Interviewer: The target is a DUF6848 domain-containing protein from Deinococcus: MPEYSPEREDTQLSNQSRASFGGAHASIDGGNQPQTPSKPASAAPTTFAGVSKAKVTEWRSEYGDDRVKLLSVPIGSERQQFIVRGPSKGEYDRYLSEVAKSDRNFDRVNVATRNLFASCLLAPDIDTIRAIWERYPALTNTMTEPVMTMAGTDLEVREETF

The starting minibinder is: DDDDDEEMRELKREARREFDRYIRRLLRYIDDDSDVIQMLRGAFRQLMDDEDITPAEFKDEFRGIKYAMLGYLDLFKREKAKQ

Predicted starting complex, target first:
């Protein structure tokens, strides 16, 4: 469907543009004007979670390319975007301390998980995410999984040869 | 419906295998009657017995139990390494 207003009718017509069609061909007229590059990036990529690509690049430079994750989860018919980084050693050690103090109360373990997520959330604001959790509580641990993966839980040490 | 029931059965089967694997690892460090093991088994039993839970909710809650088991494993490994 390259051309949209056919003409018109009957046509097959329209067919006919044939002999003079040639992309190279009929559009010679384009040759008489240099065109500027495509329009400025006003139609360029949108933000992610309200954050520019330049800011994401800055975060990747600061935290490491593999320690900044751009993610989304379904919220009804749409998707909520969010950006997290891997936890620091101090943040993970604090998480473990909170787990150790749970005193057989699994709800407190879940609080520790949410606190770790909140420490690692780069965008959007944490209150936006907490509002989502109030409506969709089954996302809390699911959204934390990338953070736990970047923390290196359950990794295996393999001895290599050289 | 039937597809959802089969998905839930498979989720529960896999969760049981994974839970038992991590409990066996924890038992290298702590006794079977410890408060930590009792808490983890209680949470897992409550999850497995929930007849109204959806597959998405099940996955999310089991992830929480798994994070607790991994966290305790890390804590106990650190404590043993100090000895």
């Amino acid at each position: 469907m390259p051309e949209y207003s056919p003409e018109r009718e009957d046509t097959q017509l329209s067919n006919q543009s044939r002999a003079s069609f040639g992309g190279a061909h009929a559009s010679i007229d384009g040759g008489n004007q240099p065109q500027t590059p495509s329009k400025p990036a006003s139609a360029a990529p949108t933000t992610f979670a309200g954050v520019s690509k330049a800011k994401v690049t800055e975060w990747r430079s600061e935290y490491g390319d593999d320690r900044v994750k751009l993610l989304s989860v379904p919220i009804g018919s749409e998707r909520q975007q969010f950006i997290v980084r891997g936890p620091s050693k101090g943040e993970y050690d604090r998480y473990l301390s909170e787990v150790a103090k749970s005193d057989r109360n699994f709800d407190r373990v879940n609080v520790a998980t949410r606190n770790l997520f909140a420490s690692c959330l780069l965008a959007p604001d944490i209150d936006t995410i907490r509002a989502i959790w109030e409506r969709y509580p089954a996302l809390t641990n699911t959204m934390t999984e990338p953070v736990m993966t970047m923390a290196g839980t359950d990794l295996e040490v393999r001895e290599e040869t050289f | 419906d039937d597809d959802d029931d089969e998905e839930m059965r498979e989720l529960k089967r896999e969760a049981r295998r994974e839970f038992d694997r991590y409990i066996r690892r924890l038992l290298r460090y702590i006794d079977d009657d410890s408060d930590v093991i009792q808490m983890l088994r209680g949470a897992f039993r409550q999850l497995m017995d929930d007849e109204d839970i959806t597959p998405a909710e099940f996955k999310d809650e089991f992830r929480g139990i798994k994070y607790a088991m991994l966290g305790y494993l890390d804590l106990f490994k650190r404590e043993k390494a100090k000895q």

Designer: All structures and binding effects here are computed rather than measured, and may be mistaken.

Interviewer: What does Tyr67Phe do in the binder's third helix?

Designer: It is predicted to be beneficial and becomes the template. Tyr67 lies against the target's Thr113, Asn141, Glu145 and Met148, hydrogen bonding to the backbone of Asn141 and Glu145. Phe gives up those bonds but keeps the packing and adds Thr144. The site may suit a ring better without a hydroxyl to accommodate. Elsewhere, binder Val36 meets target Arg104, while binder Asp35 loses its salt bridge to that arginine.

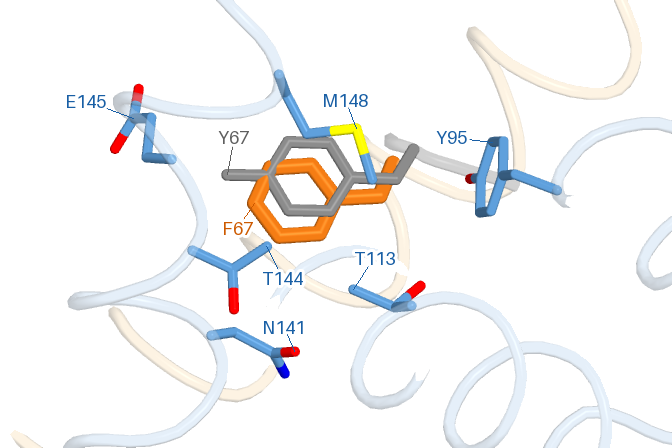
Tyr67Phe, with the old side chain in gray, the new in orange, and target residues including Thr113, Asn141 and Met148 in blue. Dashes in these pictures mark polar contacts in a single prediction; the discussion ignores those that don't recur across predictions.

Interviewer: And Phe67Asn?

Designer: That ranks about the same, so Phe stays. Asn retains only Thr113 from the ring's packing, but hydrogen bonds to target Thr144, which may make up for the lost surface.

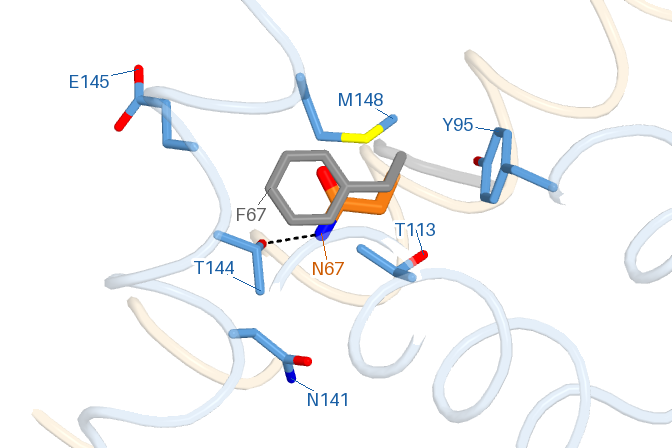
Phe67Asn beside target Thr113, Thr144 and Met148.

Interviewer: What about Leu70Phe, a turn along the helix?

Designer: It is predicted to be neutral and is not kept. Both side chains rest on Thr153 and Asp154 in a target loop, so the larger ring finds no new partner.

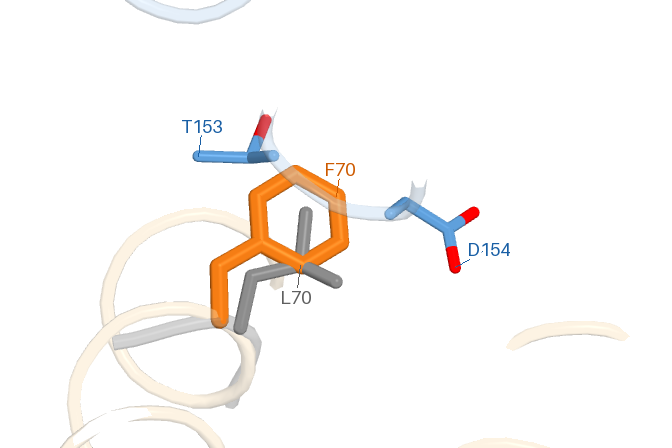
Leu70Phe with target Thr153 and Asp154.

Interviewer: How does Asp60Leu fare?

Designer: It ranks far worse and is dropped, with no reliable complex predicted. Asp60, in the third helix, hydrogen bonds to the target backbone at Thr140, Asn141 and Thr142, and to the Thr142 side chain. A carboxylate suits such a cluster of polar groups. Leucine's side chain cannot hydrogen bond, so the mutation probably removes an anchor.

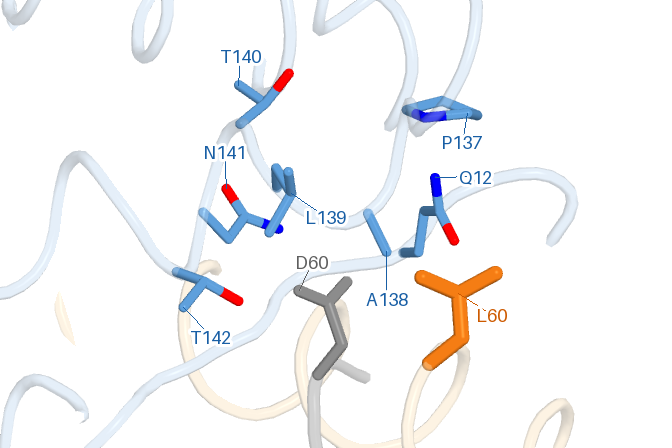
Asp60Leu near target Ala138, Thr140, Asn141 and Thr142.

Interviewer: What happens with Ala43Val, in the second helix?

Designer: It is predicted to strengthen binding, and joins Phe67 in the template. By this round Ala43 has no consistent contact with the target, whereas Val reaches target Phe106. Its extra methyl groups plausibly fill a gap beside that nonpolar ring.

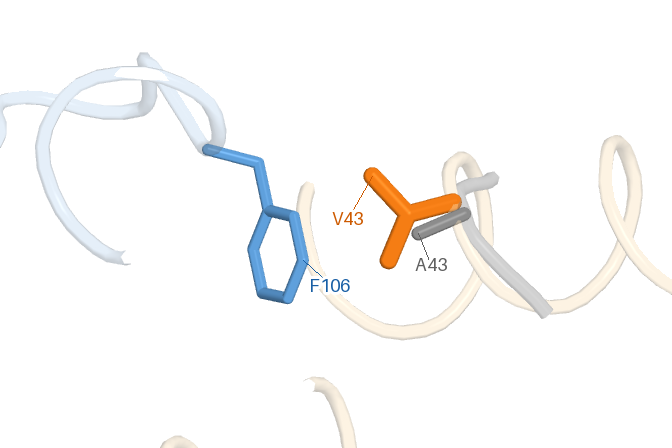
Ala43Val with target Phe106.

Interviewer: And Met8Leu/Arg21Lys/Gln46Lys/Gly71Ala together?

Designer: This variant is expected to be a stronger binder, and all four mutations enter the template. Positions 8 and 21 in the first helix and 46 in the second have no stable target contact before or after. Gly71 only grazes target Leu96, while Ala sits against target Tyr95 and Val99. Alanine adds nonpolar surface and favors a helix more than glycine does, making it a plausible contributor, but this round cannot separate the four.

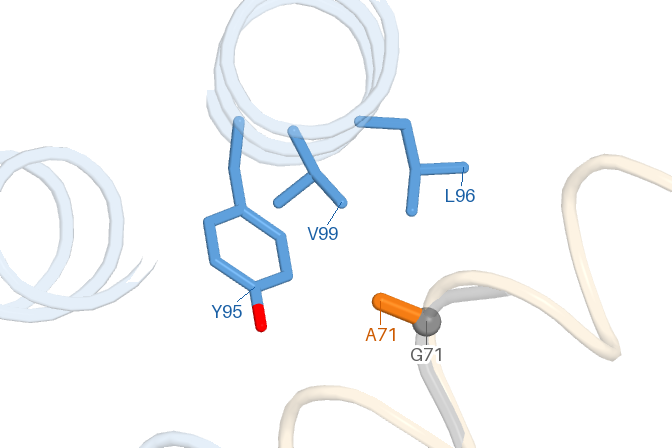
Gly71Ala with target Tyr95, Leu96 and Val99.

Interviewer: What does Ala68Asn do?

Designer: It is predicted to be deleterious, so Ala remains. Asn keeps alanine's contact with target Phe106 and adds Val109, but that sets a polar amide against nonpolar side chains. Binder Tyr72 also loses its hydrogen bond to target Ser102, and binder Met39 leaves target Asn105, which suggests the larger residue disturbs the fit.

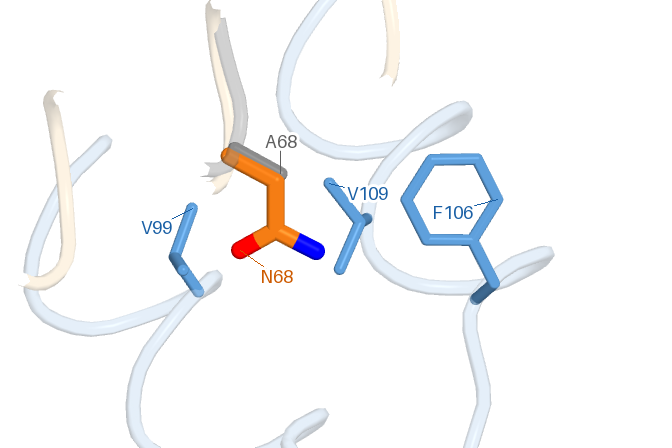
Ala68Asn among target Val99, Phe106 and Val109.

Interviewer: How about Glu61Gln/Phe67Ala/Asp74Gly/Leu75Glu, all in the third helix?

Designer: The set is predicted to be very harmful and is discarded. No dependable binding arrangement emerges, so only the old contacts can guide us. Glu61 merely brushes target Asn141, but Phe67 packs broadly, Asp74 hydrogen bonds to target Tyr92, and Leu75 covers target Leu96, Val99 and Ala100. Removing the ring, putting glycine in a helix and bringing a charge to a nonpolar patch could each contribute.

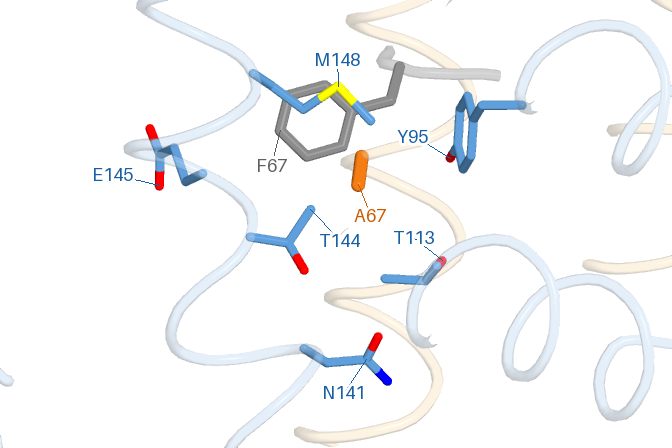
Phe67Ala with target Thr113, Asn141, Thr144, Glu145 and Met148.

Interviewer: What about Glu18Leu, in the first helix?

Designer: It is predicted to be harmless, though no help, and the template stands. Neither residue makes lasting contact with the target, which probably explains why losing the charge matters so little.

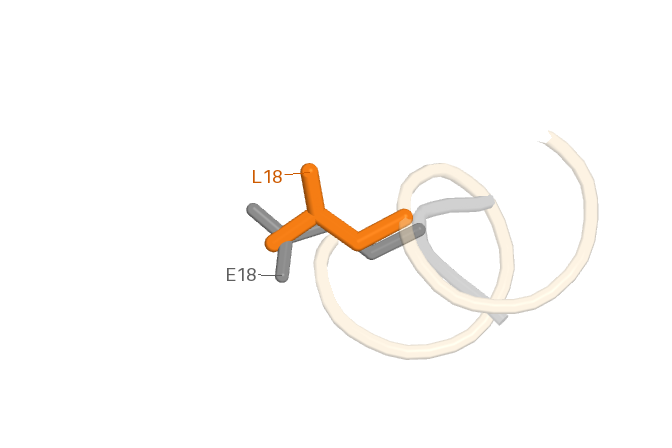
Glu18Leu, with no target residue close enough to draw.

Interviewer: And Phe67Val?

Designer: That is predicted to weaken binding, so we keep Phe. Of the ring's partners on the target, Val touches only Met148. It seems too short to fill the site and, unlike Asn, offers no side-chain hydrogen bond in exchange.

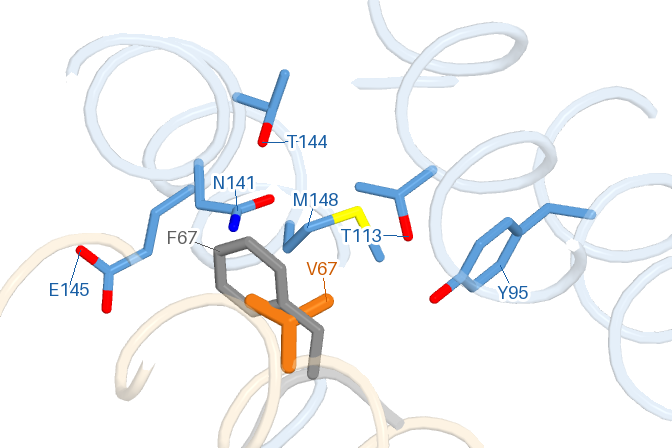
Phe67Val with target Thr113, Thr144 and Met148.

Interviewer: What comes of Ile65Gln/Ala68Ile/Leu70Phe/Leu75Ala?

Designer: The combination ranks far worse and is set aside. Gln65 still meets target Phe106, and Ile68 adds Val109, as Asn did. Phe70 holds target Thr153 but loses Asp154, as does binder Tyr22. Ala75 gives up leucine's packing on target Leu96, Val99 and Ala100. Since Leu70Phe alone is neutral, I suspect that lost packing or crowding at 68, though neither is isolated here.

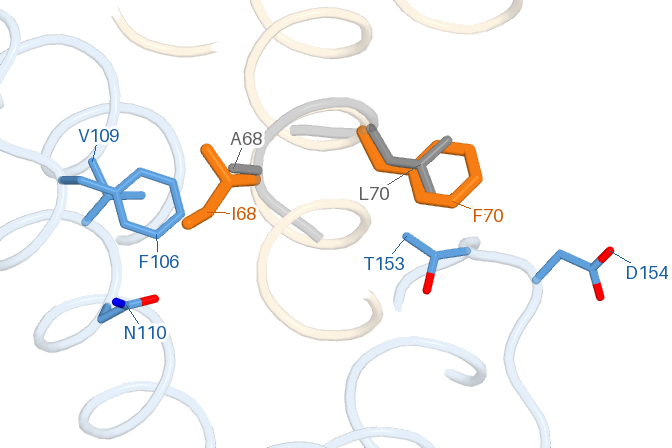
Leu70Phe and Ala68Ile with target Phe106, Val109, Thr153 and Asp154.

Interviewer: What does Ile65Ala do by itself?

Designer: The predicted effect is neutral, and Ile is retained. Ile65 leans on target Phe106, which Ala scarcely reaches. That contact appears dispensable, perhaps because binder Met39, Val43 and Ala68 also surround the ring.

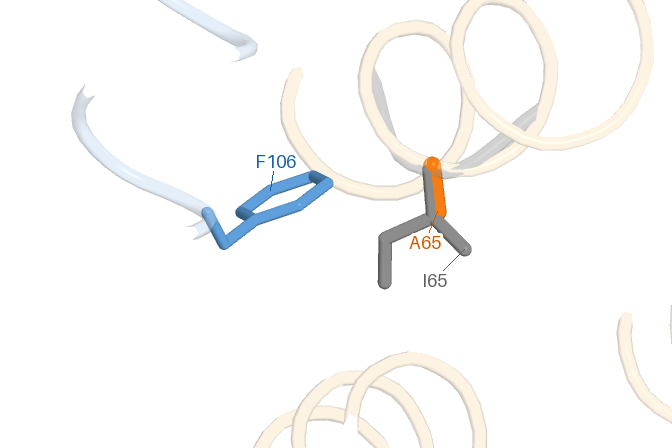
Ile65Ala with target Phe106.

Interviewer: And Tyr72Val, further along the third helix?

Designer: That variant is expected to be a weaker binder and is not adopted. Tyr72 lays its ring on target Val99 and hydrogen bonds to Ser102. Val has no hydroxyl and hardly reaches Val99, so the cost probably reflects losing both roles.

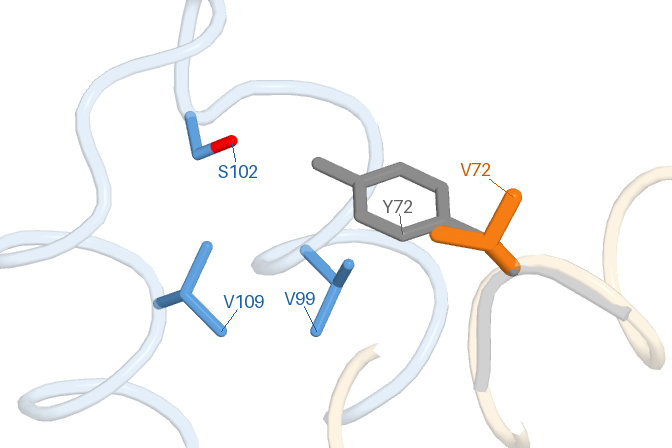
Tyr72Val with target Val99, Ser102 and Val109.

Interviewer: How does Leu70Ile compare?

Designer: It ranks level with the template, which keeps Leu. Ile stays on target Thr153 and lets go of Asp154. Together with the Phe result, this suggests the position tolerates different nonpolar shapes.

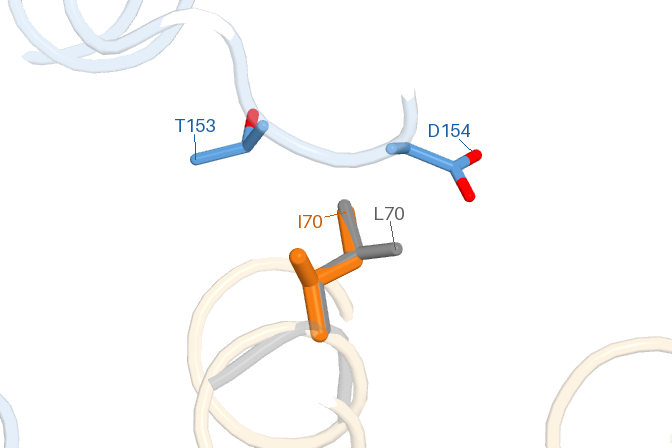
Leu70Ile with target Thr153 and Asp154.

Interviewer: What about Met39His/Ile65Val/Tyr72Asp/Asp74Ile?

Designer: These are predicted to be strongly deleterious and are rejected, with no trustworthy complex to inspect. In the template, Met39 in the second helix lies along target Arg104, Asn105 and Phe106, where the more rigid, polar His may fit poorly. Asp72 lacks the ring that covers target Val99, and Ile74 cannot form the side-chain hydrogen bond to target Tyr92. Ile65Val seems a less likely cause, since Ala is tolerated there, but no single mutation can be blamed.

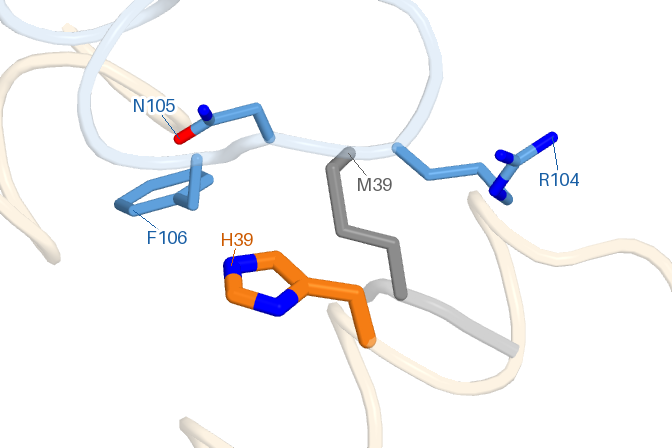
Met39His, laid onto the earlier design's pose, with target Arg104, Asn105 and Phe106.

Interviewer: Which design comes out best overall?

Designer: The template carrying Met8Leu/Arg21Lys/Ala43Val/Gln46Lys/Phe67 in place of Tyr, plus Gly71Ala. It ranks far better than the start, and its interface is predicted with confidence.

Its sequence is: DDDDDEELRELKREARREFDKYIRRLLRYIDDDSDVIQMLRGVFRKLMDDEDITPAEFKDEFRGIKFAMLAYLDLFKREKAKQ

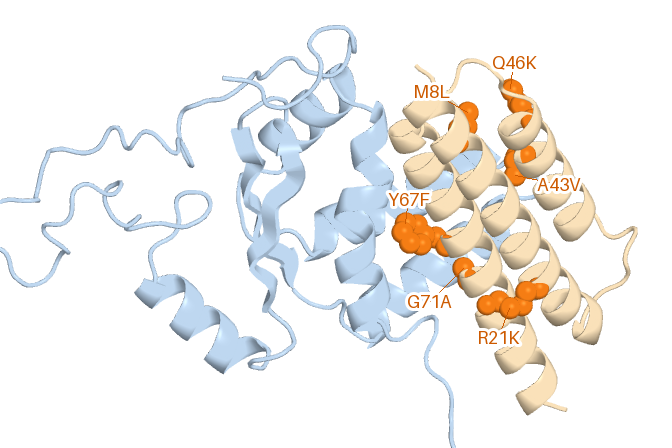
The whole final complex, with the target pale blue, the binder pale orange and side chains that differ from the start as orange spheres.

Interviewer: So what does this target want from a binder?

Designer: The predictions favor an interface carried mainly by the third helix. They favor Asp60 against target Thr140 to Thr142, and Tyr72 spanning target Val99 and Ser102. At binder position 67, Phe's packing or Asn's hydrogen bond serves about equally. Around target Phe106, they favor Val at binder position 43 and a small Ala at 68.

With evidence only from combined mutations, they also favor Ala71 and Leu75 on the target's nonpolar patch around Val99, Asp74 by target Tyr92, and Met39 along the Arg104 loop. Binder Arg25, Asp35, Arg63 and Arg78 form modelled salt bridges with target Asp154, Arg104, Glu145 and Asp93 respectively, but their importance is untested.

Binder positions 18, 65 and 70 tolerate the single substitutions tried. The predictions argue against replacing Asp60 with a nonpolar residue, shrinking 67 or 72 to valine, or placing a larger polar side chain at 68.